Side-chain changes in a minibinder against a Streptomyces helicase associated domain

Target sequence: MEGLGLTPRTAPATKEKGKGAGAFEHGITALTQYAAREGRVVVPRTHIELTPHGPVRLGTWISNTRTRRNKLTDQQRAQLAALGIDWAKAT

Starting binder, 89 residues: SLSPAEEDETVDDVIFDAVVRGFAMVEAVLAKKPDGRLTDADATRLLAEFRVLATRIAETRLAGFSEANRRHVVTASVTNIRRYPRRFQ

This is the structural model for those sequences.
């Protein structure tokens, strides 16, 4: 089996508990890159975004974050809304 | 036996692993380009080569899965590589 020669693994599991702000910030970093490049925030479920913190399962992350939107802090909602995520915008 | 959700997780893991290998392939090609950019011909060749790789990975890792699952892996993986940053400007 030929492995990838990019870099040593830095963050192998984005699926681990995700308790800290770091997991959310990694998602925000990935979404920011994606939006800047694509000009929109509609992300396919299977999309993987390469960031300085390593690859991020961005499609899964945004879907999970939407599902758990009631658990987001006001600051987290504001970050998503600033990027153009409609369901994060307050009325 | 795997539930539908466990099958989806396995398929998603195979996509992830394939795409990470694809990122390495793109970086290797970009390292040979003096301006750090792919021509259309480079991109076409790279995507064709990557599709072959993704197909082999799906055939190996998902041998007991449906053909639809294996095709999904290839399609999703190739789509990810098409969107690689710095591919075109």
């Amino acid at each position: 089996m030929e492995g990838l020669g990019l870099t040593p693994r830095t963050a192998p599991a984005t699926k681990e508990k995700g308790k800290g702000a770091g997991a959310f910030e990694h998602g925000i970093t990935a979404l920011t890159q994606y939006a800047a490049r694509e000009g929109r925030v509609v992300v396919p479920r299977t999309h993987i975004e390469l960031t300085p913190h390593g690859p991020v399962r961005l499609g899964t992350w945004i879907s999970n974050t939407r599902t758990r939107r009631n658990k987001l802090t006001d600051q987290q909602r504001a970050q998503l809304a600033a990027l153009g995520i409609d369901w994060a915008k307050a009325t | 036996s795997l539930s539908p959700a466990e099958e989806d997780e396995t398929v998603d893991d195979v996509i992830f692993d394939a795409v990470v290998r694809g990122f390495a392939m793109v970086e290797a090609v970009l390292a040979k380009k003096p301006d750090g950019r792919l021509t259309d011909a480079d991109a076409t060749r790279l995507l064709a080569e990557f599709r072959v790789l993704a197909t082999r990975i799906a055939e190996t890792r998902l041998a007991g899965f449906s053909e639809a699952n294996r095709r999904h892996v290839v399609t999703a993986s190739v789509t990810n590589i098409r969107r690689y940053p710095r591919r075109f400007q």

The target comes from a Streptomyces helicase associated domain-containing protein and may be a single domain of it. The site includes strand residues Ile48, Leu50, Pro55 and Arg57, loop residues Arg45 and Thr46, and helical Arg37. The binder meets it with helices 1 and 3.

All structures and binding effects described here are computed predictions rather than measurements. Each candidate is built from and compared with the incumbent, the best design so far, initially the starting binder.

What happens when the binder's aspartate 13 changes to alanine and tyrosine 84 to glutamine?

Prediction: The candidate is a poorer predicted binder. Position 13 loses its salt bridge to target Arg57, position 84 trades packing on target Leu50 for a hydrogen bond to the Ile48 backbone, and the pose shifts. Either change could be responsible.

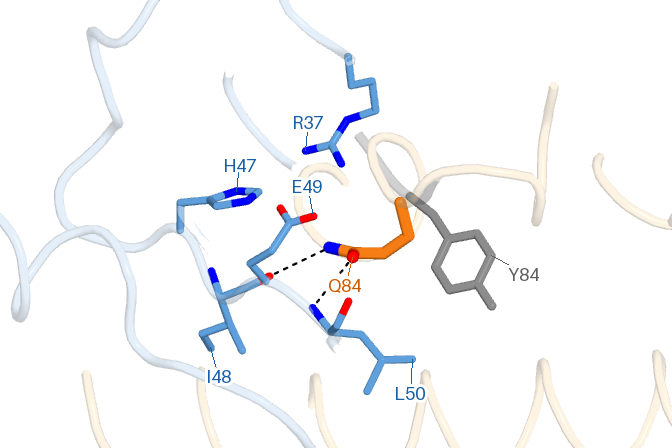
Tyrosine 84 to glutamine near target Ile48 and Leu50, with the old side chain gray, the new one orange and target residues blue. Dashes in these pictures mark polar contacts in a single prediction; some don't hold up in repeat predictions, and the text doesn't count them.

How does valine 19 to isoleucine, in helix 1, fare?

Prediction: A much weaker binder is expected. Val19 packs against target Ile48, whereas the Ile19 candidate cannot be placed reliably. The spot may be too snug for an extra carbon.

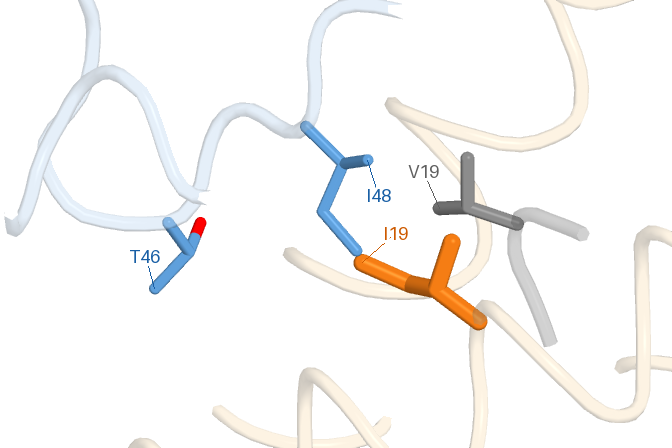
Valine 19 to isoleucine beside target Thr46 and Ile48.

What does aspartate 13 to asparagine do?

Prediction: It gives a better predicted binder, which becomes the incumbent. The salt bridge to target Arg57 becomes a hydrogen bond. The contacts alone do not explain the gain, though a neutral amide may shed water more easily while keeping the same reach.

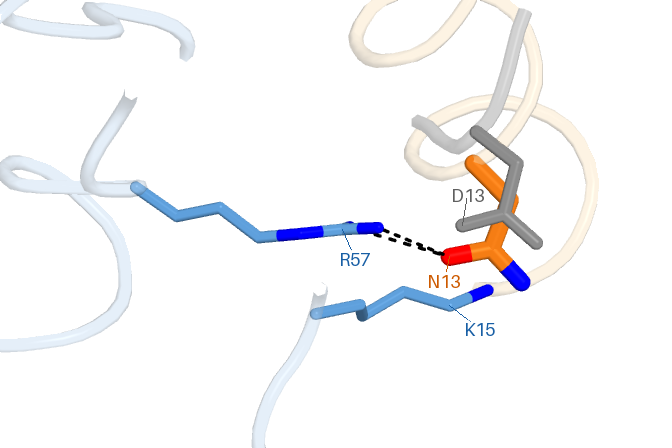
Aspartate 13 to asparagine with target Lys15 and Arg57.

What follows from phenylalanine 16 to isoleucine, in helix 1?

Prediction: This is a far poorer predicted binder. Phe16 lies against target Ile48, Pro55 and Arg57, and with isoleucine no dependable pose emerges. A smaller, branched side chain probably cannot stand in for the broad ring.

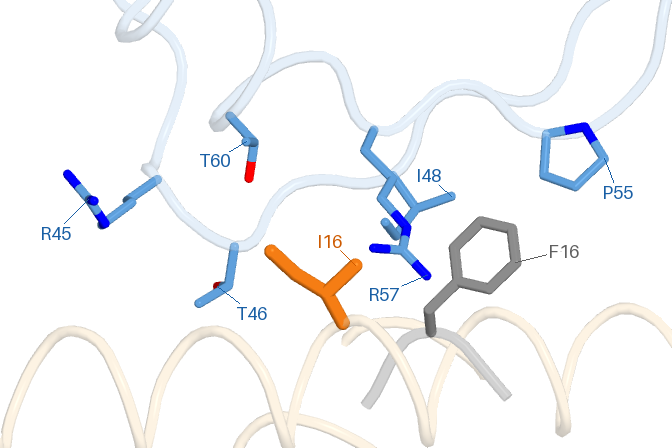
Phenylalanine 16 to isoleucine among target Ile48, Pro55 and Arg57.

How does glutamate 9 to glutamine compare?

Prediction: Expected binding is about the same, so the incumbent stays. Glu9 has no lasting target contact and Gln9 only grazes target Arg57, suggesting that this charge matters little.

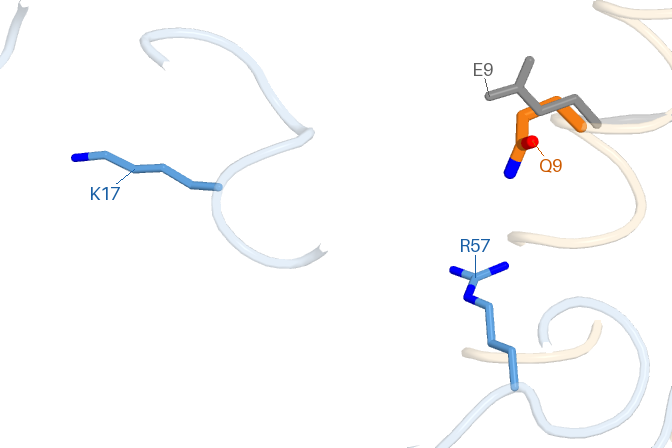
Glutamate 9 to glutamine with target Lys17 and Arg57.

What about asparagine 13 to glutamate?

Prediction: The candidate is expected to be a weaker binder. The hydrogen bond to target Arg57 dwindles to a faint contact. Since asparagine also outdoes aspartate, a short, neutral polar group seems to suit this position better than an opposite charge.

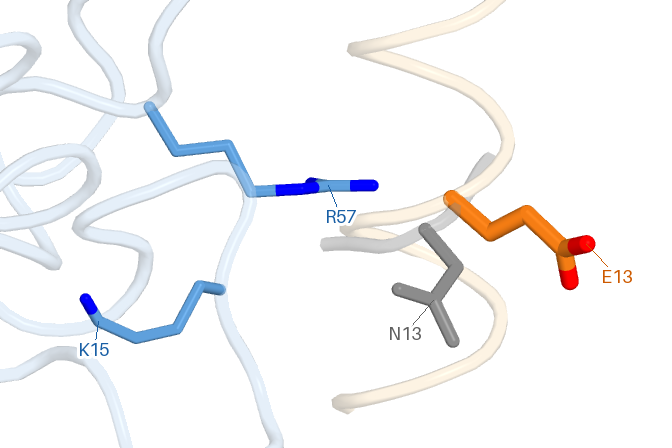
Asparagine 13 to glutamate with target Lys15 and Arg57.

What comes of isoleucine 15 to alanine, in helix 1?

Prediction: A poorer predicted binder results. Ile15 only brushes target Thr46 and Ile48, but alanine loses even that and the pose moves. The larger side chain may support the neighbouring interface residues.

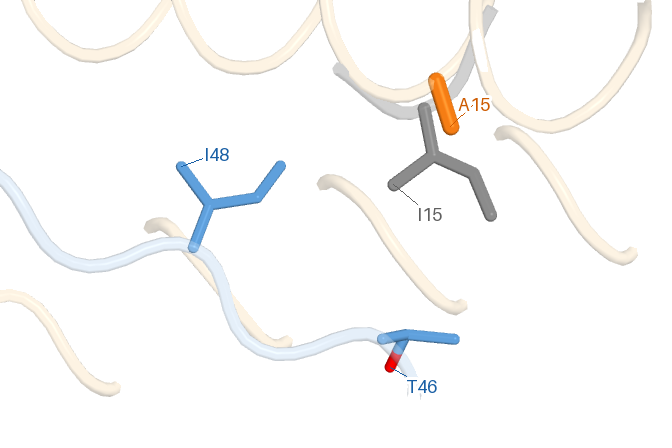
Isoleucine 15 to alanine near target Thr46 and Ile48.

What happens with arginine 83 to aspartate and proline 85 to alanine, both in helix 3?

Prediction: This candidate is expected to be a stronger binder and is the new incumbent. Arg83 grazes target Arg37 and Pro44, and Pro85 packs on Arg37, but neither replacement keeps a steady contact. The pose shifts, and binder Arg87 now rests against Arg37 despite their like charges. Less positive charge or a more regular helix might help, but neither change is tested alone.

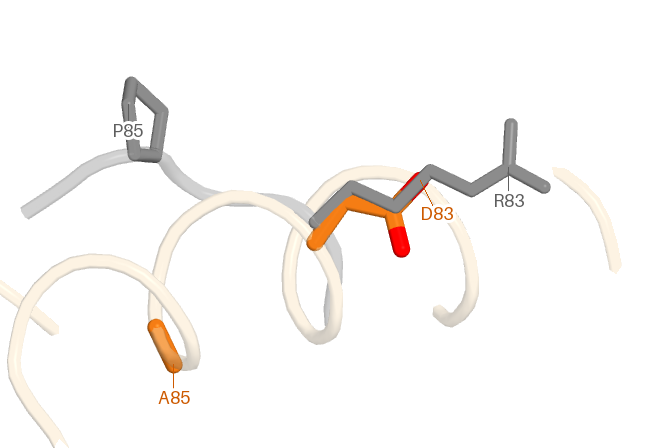
Arginine 83 to aspartate and proline 85 to alanine, with the old binder laid onto the new pose and no target residue close enough to draw.

How does histidine 72 to phenylalanine, in helix 3, fare?

Prediction: It is neither a better nor a poorer predicted binder, and is not kept. A glancing contact with target Thr46 becomes packing, which apparently adds little at this polar loop residue.

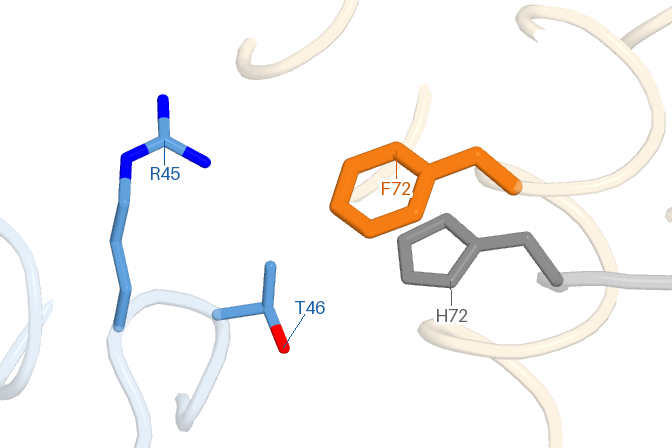
Histidine 72 to phenylalanine beside target Arg45 and Thr46.

What do asparagine 13 to alanine and asparagine 80 to phenylalanine do together?

Prediction: They make a far poorer predicted binder. Ala13 hardly reaches target Arg57, and Phe80 packs on target Ile48 but cannot make Asn80's hydrogen bonds to the Thr46 and Ile48 backbone. The pose shifts: binder Phe16, Val19 and Phe23 gain contacts around target Gly54 to Val56, while Val20 leaves Pro55, Phe23 leaves Ile48 and Ala76 leaves Thr46. The lost hydrogen bonds may hold the binder in register, though the blame cannot be divided.

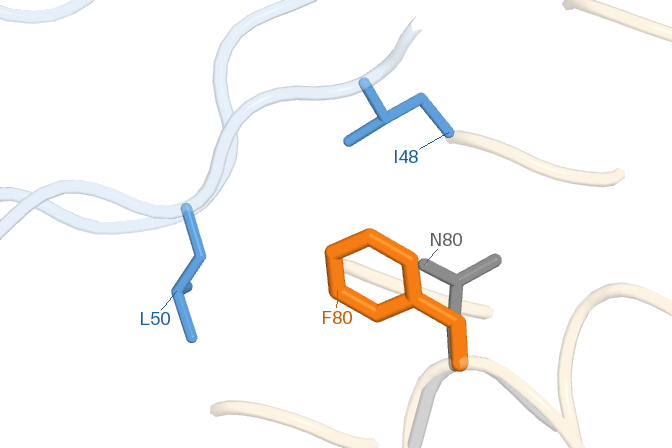
Asparagine 80 to phenylalanine near target Ile48 and Leu50, with the old binder laid onto the new pose.

How does phenylalanine 16 to isoleucine fare in the present incumbent?

Prediction: A weaker binder is again expected, though the drop is smaller. Ile16 packs on target Ile48 and Pro55 but misses Arg57, and in the shifted pose binder Tyr84 leaves target Leu50. The ring's reach appears to matter in both backgrounds.

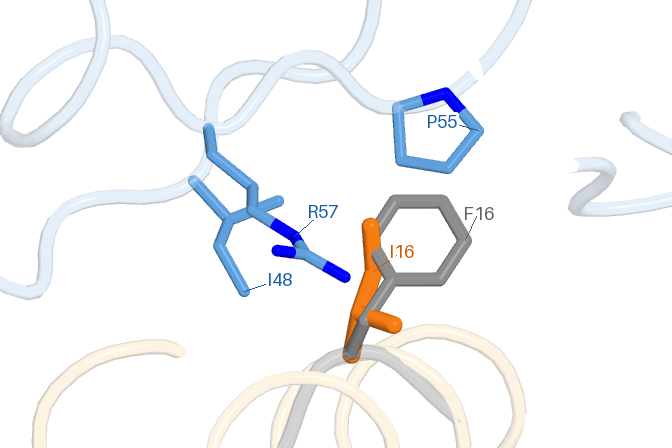
Phenylalanine 16 to isoleucine with target Ile48, Pro55 and Arg57, the old binder laid onto the new pose.

What is the effect of arginine 87 to methionine, in helix 3?

Prediction: Expected binding is essentially unchanged, and Arg87 stays. Methionine keeps the packing on target Arg37 and removes the like charge, so that repulsion seems to cost little.

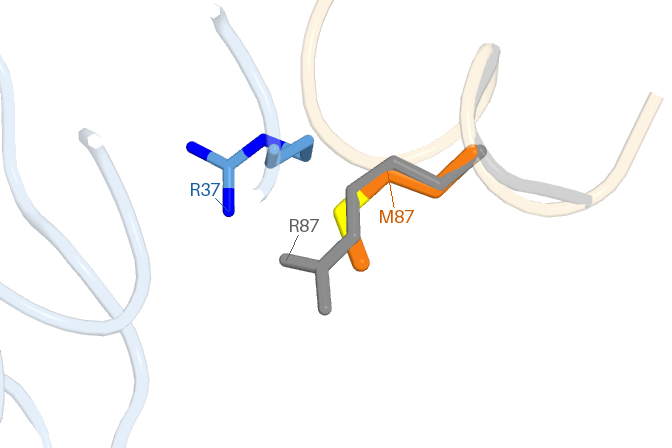
Arginine 87 to methionine beside target Arg37, with the old binder laid onto the new pose.

What about phenylalanine 16 to aspartate with asparagine 80 to threonine?

Prediction: The pair is expected to give a much weaker binder. No reliable pose is found. Aspartate puts a charge where the ring covers target Ile48, Pro55 and Arg57, and threonine lacks the amide that bonds to the Thr46 and Ile48 backbone. Either could be damaging.

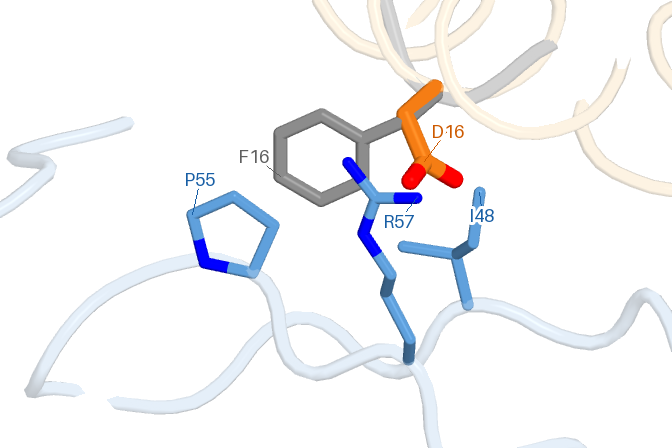
Phenylalanine 16 to aspartate near target Ile48, Pro55 and Arg57, with the candidate laid onto the earlier design's pose.

How do valine 20 to tyrosine and alanine 28 to methionine, in helix 1, compare?

Prediction: Predicted binding stays level, so neither is kept. Tyr20 retains the packing on target Pro55 and adds Pro8, while binder Phe23 also reaches Pro55. Position 28 has no steady contact either way. There seems to be room here, but no evident reward for filling it.

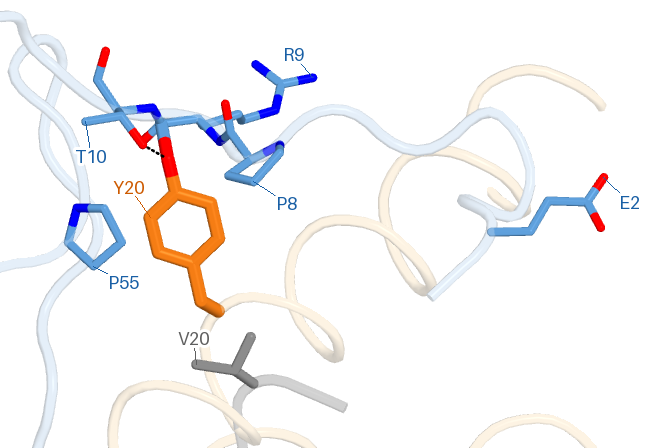
Valine 20 to tyrosine with target Pro8, Arg9, Thr10 and Pro55.

What does arginine 21 to isoleucine, in helix 1, do?

Prediction: It gives a comparable predicted binder and is set aside. Neither side chain engages the target steadily, which probably explains the indifference.

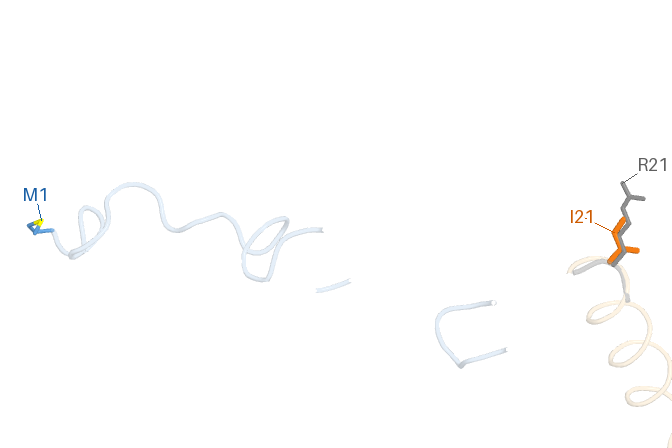
Arginine 21 to isoleucine with target Met1.

What follows from phenylalanine 23 to alanine, in helix 1?

Prediction: The candidate is expected to bind about as well, and Phe23 stays. Alanine keeps contact with target Leu50 but loses Ile48. The pose shifts, taking binder Val20 off target Pro55, while binder Arg87 gains a salt bridge to target Glu49 and a hydrogen bond to the Leu50 backbone. These gains may offset the lost packing.

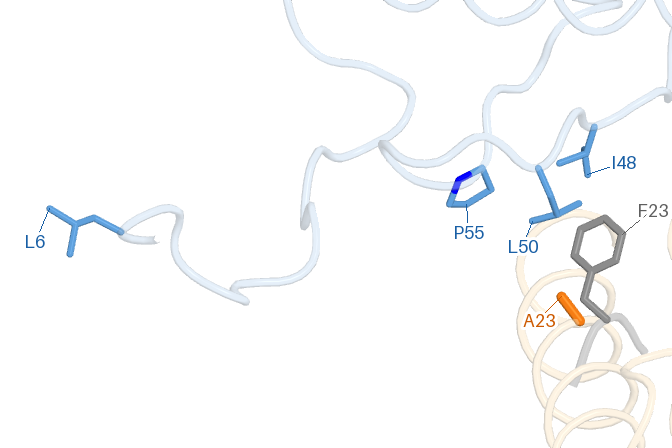
Phenylalanine 23 to alanine among target Ile48, Leu50 and Pro55.

How do lysine 32 to glycine in helix 1 and leucine 53 to glutamate in helix 2 fare?

Prediction: No real difference in binding is expected, and the incumbent stands. Both positions lack steady target contacts before and after.

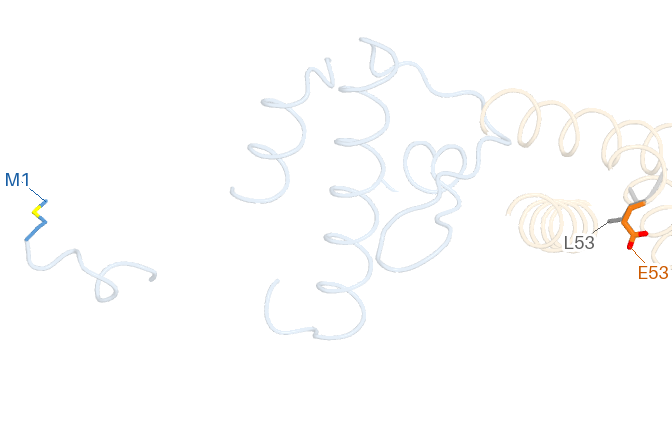
Leucine 53 to glutamate with target Met1.

What comes of aspartate 12 to tryptophan, in helix 1?

Prediction: This is a poorer predicted binder. Asp12, initially salt-bridged to target Arg45, only skims Arg57 in the incumbent. Tryptophan packs against target Thr46, Ile48, Arg57 and Thr60, so added contact fails to explain the result. The bulky ring may cover polar groups without satisfying them.

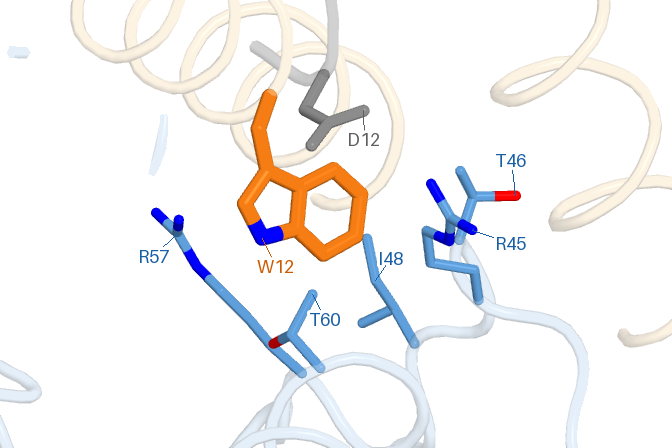
Aspartate 12 to tryptophan among target Thr46, Ile48, Arg57 and Thr60.

The best design overall carries aspartate 13 to asparagine, arginine 83 to aspartate and proline 85 to alanine. It is a far better predicted binder than the starting design, with a confidently modelled interface.

Final sequence: SLSPAEEDETVDNVIFDAVVRGFAMVEAVLAKKPDGRLTDADATRLLAEFRVLATRIAETRLAGFSEANRRHVVTASVTNIRDYARRFQ

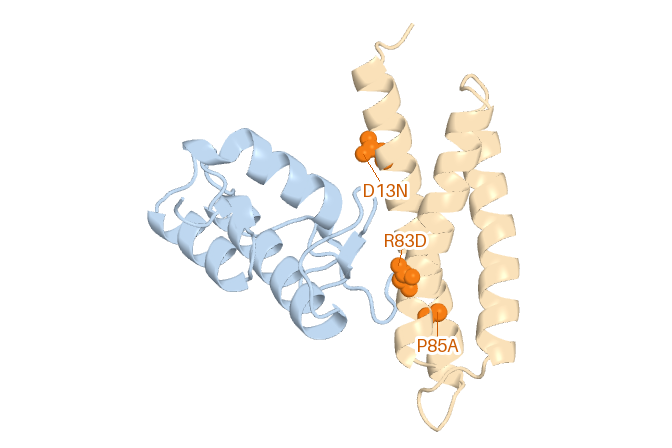
The final complex, with the target pale blue, the binder pale orange and side chains that differ from the start as orange spheres.

The predictions favor a binder that covers the target's Ile48, Leu50 and Pro55 with well-fitted nonpolar side chains: an aromatic ring at binder position 16, valine at 19 and supporting isoleucine at 15. They favor short, neutral amides alongside, with Asn13 bonding to target Arg57 and Asn80 to the Thr46 and Ile48 backbone. Tyr84 on target Leu50 and Ala76 on Thr46 complete the interface. The case for Asn80, Tyr84 and the Asp83 and Ala85 pair rests on combined changes, and Ala76 is untested.

Binder positions 9, 20, 21, 23, 72 and 87 tolerate the replacements tried, as do 28, 32 and 53. The predictions argue against losing the ring at 16, enlarging 19, trimming 15, placing an acid at 13 or putting tryptophan at 12.